# A helical minibinder against an LLM class flavin-dependent oxidoreductase

Target, an LLM class flavin-dependent oxidoreductase from Actinomycetes: MSELKIGTGVPMTLDGADDPRRPAVTDAARAIEELGFESLWVSDLIIGDGTPTLEAALVLAAAAAATERIDLGFSVLTVPLRPAAWIATQIATLQALSGDRLLLGVGSGGFPDSPFWQALEVPSRERGPRTDATLRALPRLLAGEPTDLVPDAPPLTLGPSTPMPPVLVGGNSPVAMRRAVEFGGWFPSLISPDDLRPAVTRLRELADERGMPAPSVTVGGHLIVGADESARSARESFVRNLVEAHGMSPEVAANVPMTAASPAELADVFAAYEAAGADRIVTGPDNGDYRAGLQMMIEARTLLN

Starting design, a 75-residue minibinder: VQELIDAGKSGEISIAEFLARVIDVLENEDLTPEELYALRRAFFDLAREALIKSPPDDEELQRTLEEIDYLFDSN

Modelled complex:
Amino acid sequence: MSELKIGTGVPMTLDGADDPRRPAVTDAARAIEELGFESLWVSDLIIGDGTPTLEAALVLAAAAAATERIDLGFSVLTVPLRPAAWIATQIATLQALSGDRLLLGVGSGGFPDSPFWQALEVPSRERGPRTDATLRALPRLLAGEPTDLVPDAPPLTLGPSTPMPPVLVGGNSPVAMRRAVEFGGWFPSLISPDDLRPAVTRLRELADERGMPAPSVTVGGHLIVGADESARSARESFVRNLVEAHGMSPEVAANVPMTAASPAELADVFAAYEAAGADRIVTGPDNGDYRAGLQMMIEARTLLN
Amino acid sequence: VQELIDAGKSGEISIAEFLARVIDVLENEDLTPEELYALRRAFFDLAREALIKSPPDDEELQRTLEEIDYLFDSN
């Protein structure tokens, strides 16, 4: 019997907001829960080019209010863009509003040229150390303990205390894997099952050498639905972006999209990721009817039983 | 670039020297996508080896690895 968890994202941009098939955030959150997903997720988009985007913590708060049982996650929060005290306050608020349903996907940021770094006065070169400092301070801050954040300043004490959410560290680099071992969870994206398997092996070796438990593995991805021209066009565009914007070789990029034209094909994709070491898949339809794509995901997950 | 990769993997230069030269190459040379990919893969392998061999709190190593990640992302 498969124990694979399936989660999916809510829309985080407003381009295409007039499309009658594109749901409002709270309608999407309710639908995701009603369909039986384990978790729903929001992206922290730092585009800054005029693309109409929603703020991740605010969307997650709206989703928390619209749902009762589903876990709620960041996929992923760009930690160094905010002061540690503010992140801790947001997390404590989300735990209180949701009844402790938060999953904390985190990253140090993959877009060093984004105008957000300058606008927020955060040197992008410092993003790794800032991420580590914040993540190491969070347990104490969320426990309501006096915490020294600034040298020679009084400690900060937050209230009320809230549970530390599970942490899932994004990124495929050696530093990201070290961070994932330290905090107990790894959240890779844009990775095929064939590449995931050796990466999970290396992750577990690092954990063992450091005397740490094996981290959980949550894989993020994009689902291309169908076999028609719309699906072929969506896949081609996604793969081109991986090669041109992300620097992948064409061979690697060709295997990254999750593609399926039926629940049975999607179940095979899910099984390949589970066999490669994934405990959870977070994906969603990039094309086609949103709700139909989500239904196909749930049907596919049922076939793994 | 291949000469640097070979020197690091063979042990002809130390991992610390390899990492320092990766920084120099990324800051000062125009690399093809193929060269960037190959160098990044070698960096992943050797950085993992360094992390295994080093104390968990080796701040200088962590800072060096973060710098290299930043430089790859900027190219």

## The site

Binder helices 3 and 4 lay across the target's N172, S173, P174 and V175, a small, partly nonpolar ridge surrounded by charges. Helix 3 extended toward target R202 and E209, while helix 4 reached target R178 and the stretch from S124 to D132.

The structures and the effect of every mutation were computed rather than measured. Each step was built on the current lead, initially the starting design, and compared with it.

## Helix 3 aromatics and helix 4 polar contacts

Step 1 combined Y37F and E67Y. Binder Y37 had grazed target V252, and E67 had formed a salt bridge with target R125. The pair was predicted to reduce affinity sharply, and the variant could not be placed reliably. Losing the salt bridge may have mattered, but the two effects were not separated.

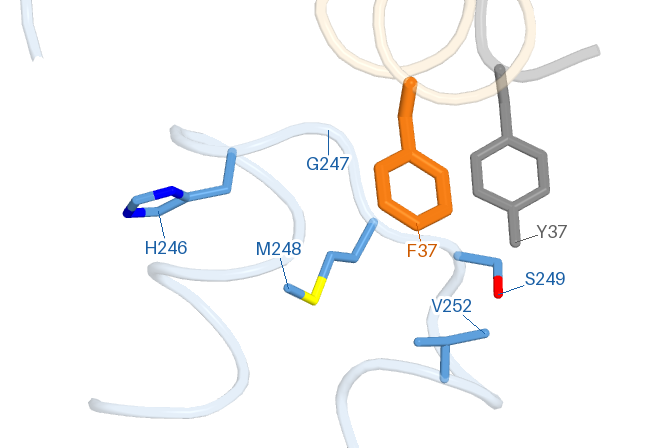
Y37F near target G247, M248 and V252, with the old side chain in gray, the new one in orange and target residues in blue. These views use one predicted model apiece and draw its polar contacts as dashes; a bond that most other predictions lack is treated as absent in the text.

Step 2 examined F43I, where the binder's ring had only brushed target P174. Predicted binding was greatly diminished, with no dependable pose. So slight a contact did not explain the loss, though a β-branched side chain may have suited helix 3 poorly.

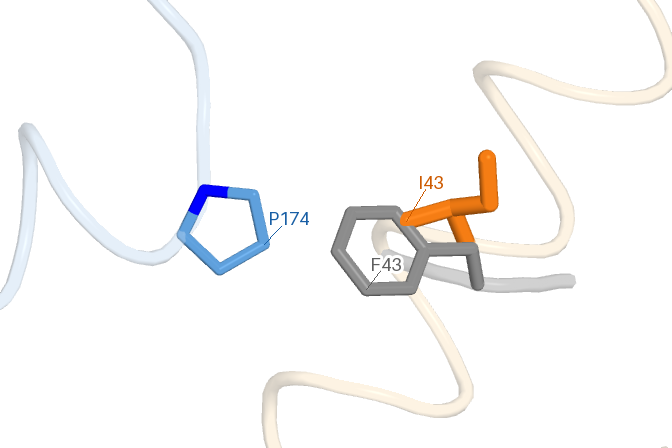
F43I beside target P174.

Step 3 made D69E, lengthening a binder side chain that had hydrogen-bonded to target S173. The modelled interaction suffered, and the binder's position became uncertain. Since the charge was unchanged, the shorter reach of aspartate probably mattered.

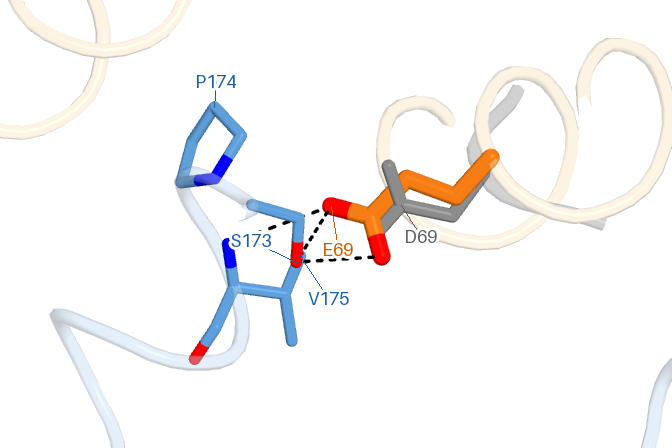
D69E beside target S173, P174 and V175.

Step 4 paired P56E with Q62N. Binder P56, in the loop between helices 3 and 4, had lightly touched target R210, and Q62 had hydrogen-bonded to target R178. With both engineered in, the binder was expected to be a looser partner. No clear pose emerged to show whether a more flexible loop, the added charge or the shorter amide was responsible.

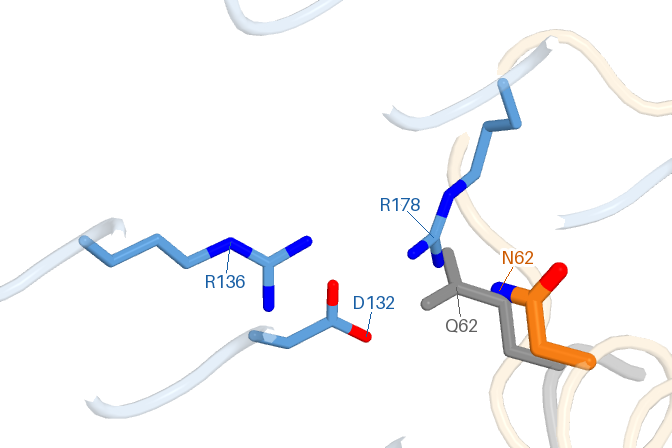
Q62N near target D132, R136 and R178.

Step 5 tried D69V at the binder's hydrogen bond to target S173. Compared with the current lead, it was predicted to reduce affinity greatly. There was no reliable pose to inspect, but valine's inability to make that bond was a plausible cause.

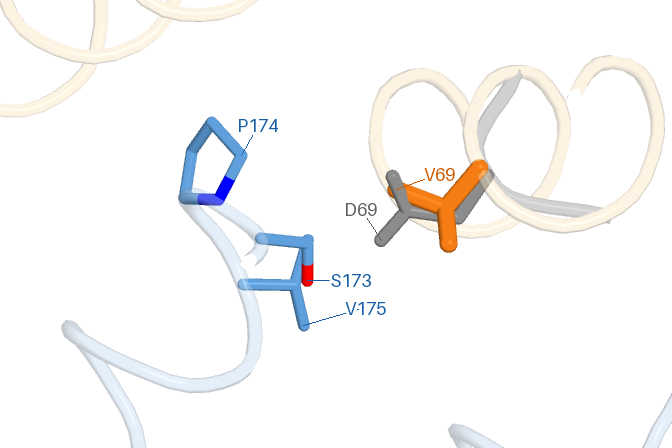
D69V, overlaid on the earlier design's pose, with target S173, P174 and V175.

## The flanks of the ridge

Step 6 examined F43Y with E66Y. Binder F43 had skimmed target P174. Binder E66 had rested on target G128 and V175 and formed a salt bridge with R179, while lying near the like charge of D132. Computed binding was greatly enhanced, and this variant became the current lead.

Y43 now packed against target P174, while Y66 covered target G128, P129 and V175 and hydrogen-bonded to D132. Binder D73 lost its contacts with target P112 and R127. Broader packing and relief of charge repulsion probably outweighed the lost salt bridges, although neither mutation could be credited alone.

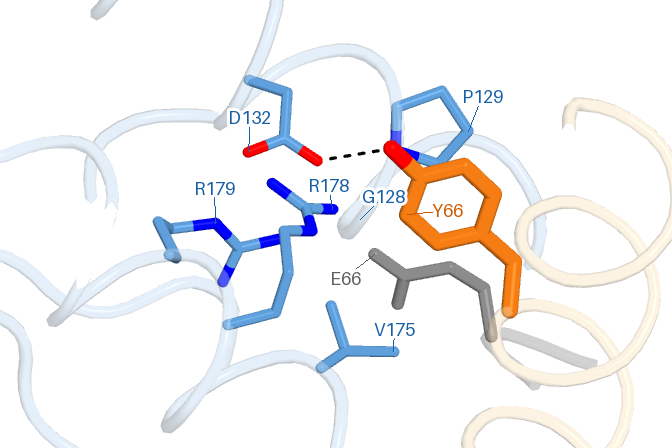
E66Y among target G128, P129, D132, V175 and R179.

Step 7 introduced L51W in helix 3. The leucine had sat against target P174 and R178, with a backbone hydrogen bond to R210. The predicted interaction suffered badly. Tryptophan kept that bond and touched target R178, L206 and R210, and binder R48 gained a salt bridge to target E205. However, position 51 left P174, and binder L65 left target V175. The bulky ring may have levered the binder off the ridge.

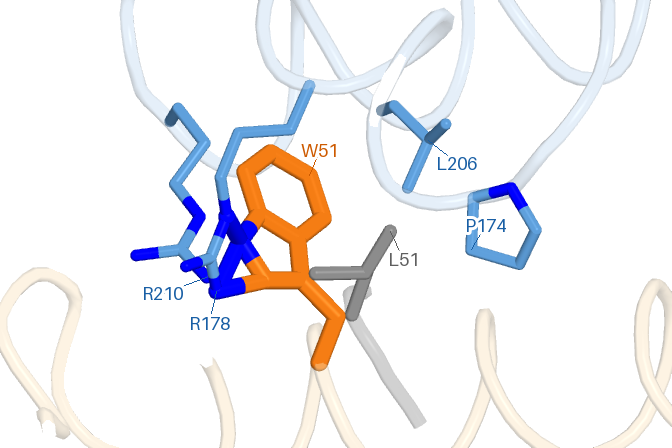
L51W among target P174, R178, L206 and R210.

Step 8 combined Y43F, I52K and Y66V. Binder Y43 had touched target P174, I52 had lain against target E205, L206 and E209, and Y66 had covered the target's G128 patch and bonded to D132. The target was expected to find this a far looser partner. No trustworthy pose resulted. Reduced nonpolar coverage was a possible cause, but no single mutation could be blamed.

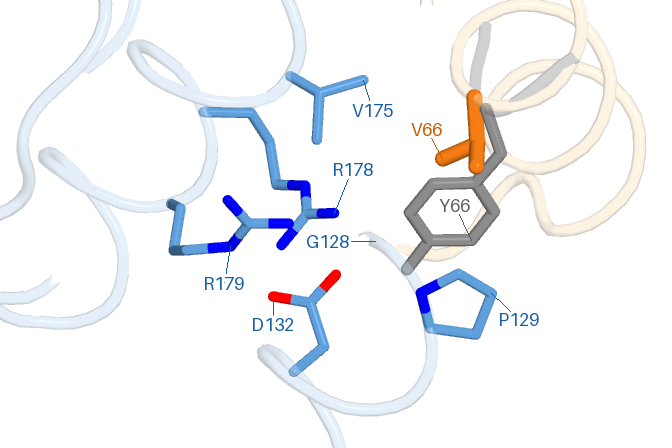
Y66V, overlaid on the earlier design's pose, with target G128, P129, D132 and V175.

Step 9 made Q62D, E67Y and Y70E along helix 4. Q62 had hydrogen-bonded to target R178, E67 had paired with target R125, and Y70 had leaned on target S124 and R125. The set was predicted to reduce affinity steeply. D62 formed a salt bridge with R178, Y67 lay against R125, and E70 hydrogen-bonded to S124. These contacts apparently could not replace the original arrangement of acid and ring around R125, though the change at 62 may also have cost something.

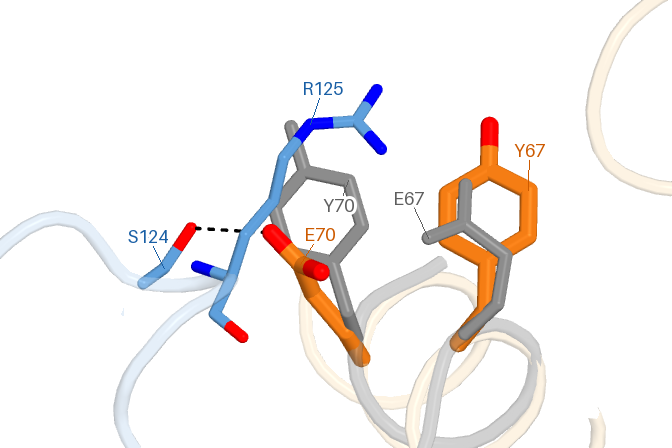
Y70E and E67Y beside target S124 and R125.

Step 10 examined I52Q with Y66E. Binder I52 had contacted target E205, L206 and E209, and Y66 had contacted target G128, P129, D132 and V175. Modelled binding was severely diminished, with no convincing placement. Returning an acid to the vicinity of D132 may have hurt, as may putting a polar group by L206.

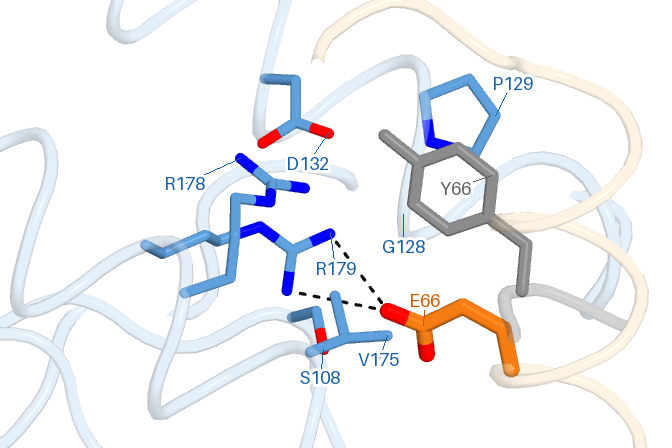
Y66E near target G128, P129, D132, V175 and R179.

Step 11 tested I52K alone, at the binder's contact with target E205, L206 and E209. The computed interaction suffered. Lysine made a salt bridge with E205 and still touched E209 but lost L206, suggesting that nonpolar packing was worth more here than a charge pair. The loss was smaller than in step 8, so the other mutations there had probably contributed.

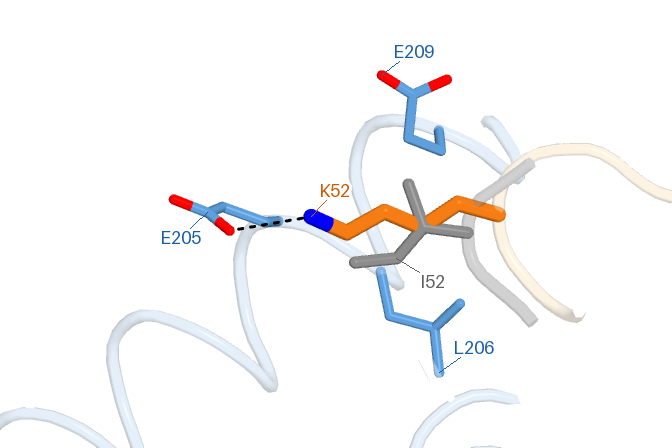
I52K beside target E205, L206 and E209.

## The ridge and its neighbors M177 and R202

Step 12 made D69L, replacing the binder's hydrogen bond partner for target S173 with a nonpolar side chain of similar shape. The result was predicted to be a much looser partner, and its pose was unresolved. With glutamate, valine and leucine all disfavored, the position seemed to need a short polar group.

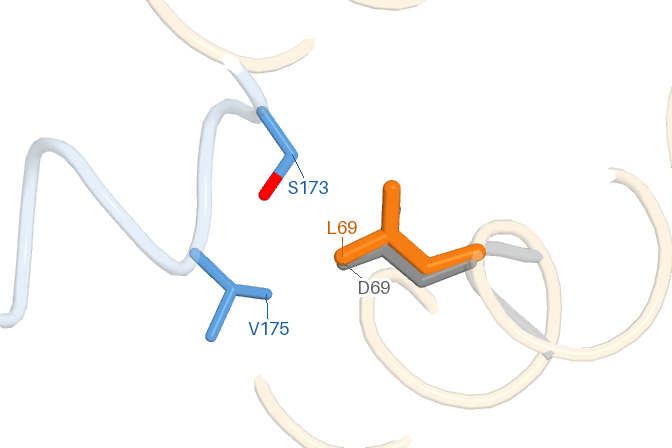
D69L, overlaid on the earlier design's pose, with target S173 and V175.

Step 13 introduced R48V in helix 3, where the arginine had touched target M177 and lain near the positive charge of target R202. The mutation was predicted to enhance affinity greatly and was carried into the current lead.

V48 nestled against target P174, M177 and R202. Binder F44, L51 and D69 gained contacts with target M177, L206 and V175, respectively, although binder L65 lost V175. Removing the repulsion and shortening the side chain probably let helix 3 settle more closely.

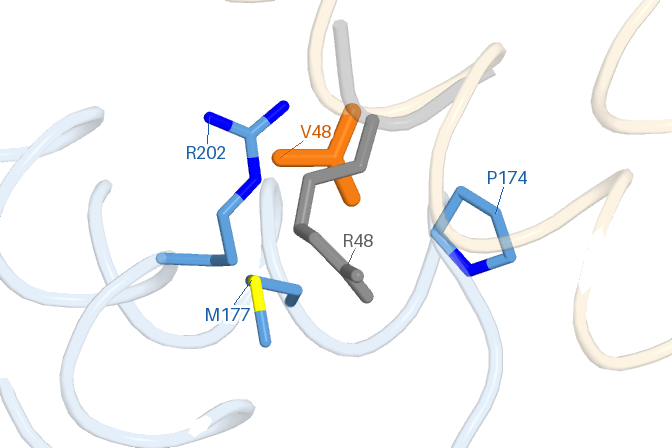
R48V among target P174, M177 and R202.

Step 14 examined A47G, Q62N and Y66F. Binder A47 had rested on target P174, Q62 had hydrogen-bonded to target R178, and Y66 had bonded to target D132 while covering G128, P129 and V175. Predicted binding was enhanced, and all three mutations entered the current lead.

G47 hardly reached P174, N62 kept the R178 bond, and F66 kept the ring's packing without the D132 bond. Binder L65 now met target P174 and V175, while binder F44 traded P174 for target A199. A small repositioning may have explained the gain, which belonged to the set as a whole. The hydroxyl at 66 appeared dispensable, and Q62N, part of a losing pair in step 4, was acceptable in this context.

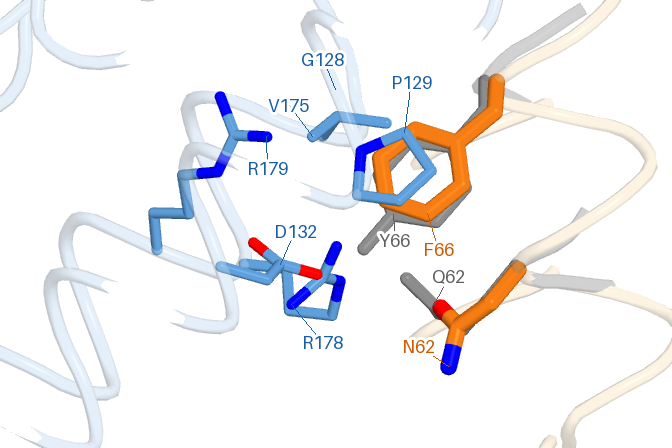
Y66F and Q62N near target G128, P129, D132, V175 and R178.

Step 15 combined V48R, L51E and F66M. Binder V48 had touched target P174, M177 and R202, L51 had touched target P174, R178 and L206, and F66 had covered the target's G128 patch. The modelled interaction suffered heavily.

R48 hydrogen-bonded to the backbone of target N172, and M66 kept the ring's partners. E51, however, no longer packed against R178 or L206, binder F44 left target M177 and A199, and binder D45 lost a backbone hydrogen bond to R202. The added charges may have displaced helix 3, though methionine's share was unknown.

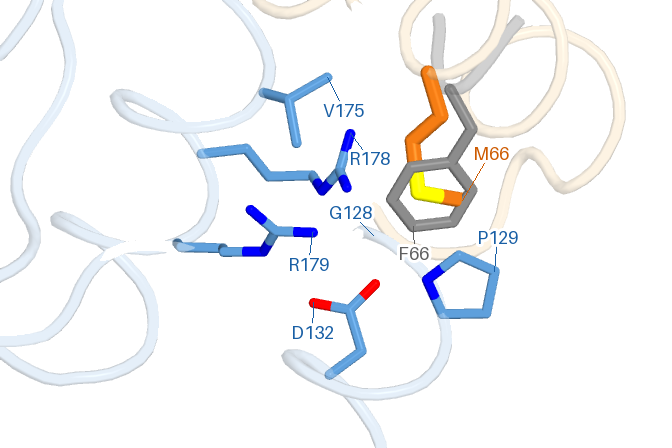
F66M among target G128, P129, D132 and V175.

Step 16 made L65R, where the binder's leucine had covered target P174 and V175. The target was expected to find this variant a far looser partner. Arginine only grazed V175, binder N62 lost its bond to target R178, and binder I52 lost target E209. A long positive side chain was probably ill suited to a nonpolar spot near R178.

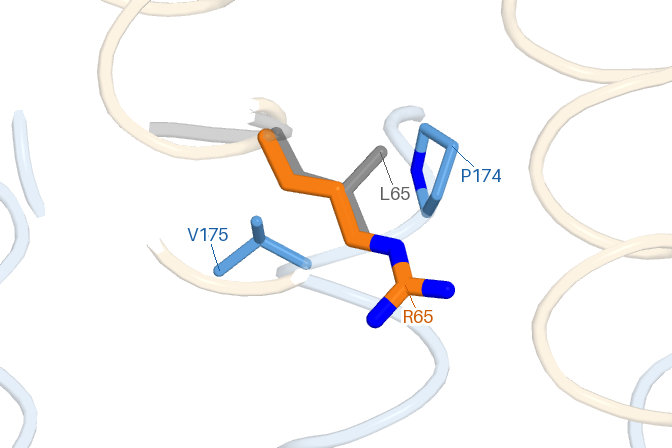
L65R beside target P174 and V175.

## The N-terminal end of helix 3

Step 17 paired P33R with E34S. Binder P33 had made glancing contact with target E244, H246 and G247, and E34 with G247 alone. The pair was predicted to preserve affinity and was not carried forward. Both new residues also only skimmed the target, and binder I52 lost its contact with target E209. R33 formed no salt bridge with E244, probably because it lay too far out on the rim.

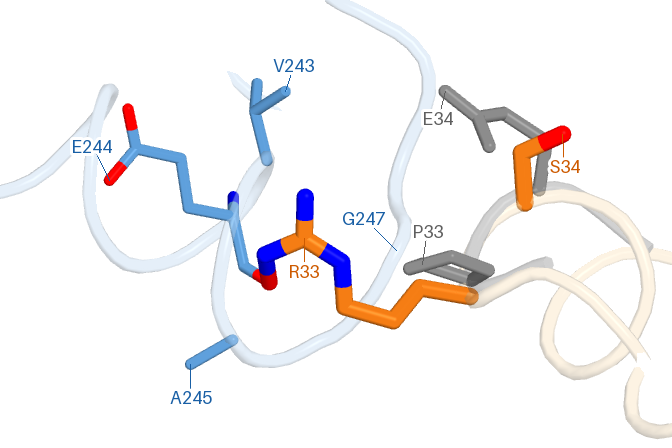
P33R and E34S near target V243, E244, A245 and G247.

## The whole interface

The best design was the lead from step 14, predicted to bind far better than the start and modelled with a confident interface. It differed from the start by F43Y, A47G, R48V, Q62N and E66F.

Its sequence: VQELIDAGKSGEISIAEFLARVIDVLENEDLTPEELYALRRAYFDLGVEALIKSPPDDEELNRTLFEIDYLFDSN

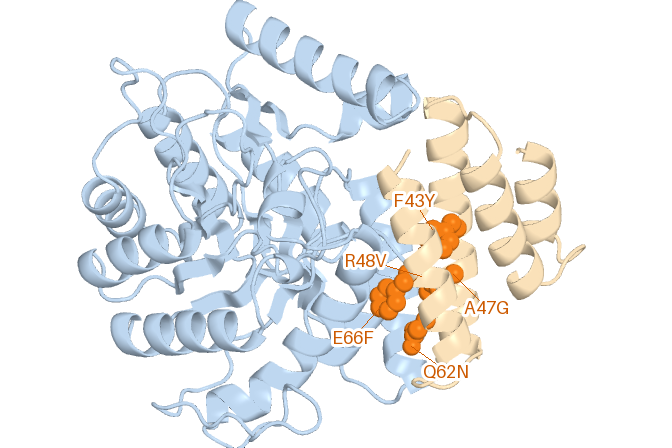
The final complex, with the target in pale blue, the binder in pale orange and side chains that differ from the start as orange spheres.

## What the target favored

The predictions favored uncharged, mostly nonpolar cover over target P174, V175 and M177, supplied by binder Y43, F44, V48, L51 and L65. Aliphatic L51 and I52 extended it to target L206. The best variants had a small nonpolar side chain at binder position 48 and an aromatic ring at 66, over target G128 and P129.

Polar contacts surrounded this core. Binder R41, E49 and E67 paired with target D195, R202 and R125, respectively, an amide at binder position 62 bonded to target R178, and binder Y70 lay on target S124 and R125. At binder position 69, near target S173, aspartate outranked every replacement tried.

The predictions disfavored a positive charge at binder positions 48, 52 or 65, tryptophan at 51 and isoleucine at 43. Acids at 51 or 66 also looked unfavorable, though they were only compared alongside other mutations. New salt bridges did not make up for lost packing on the target's ridge or on L206.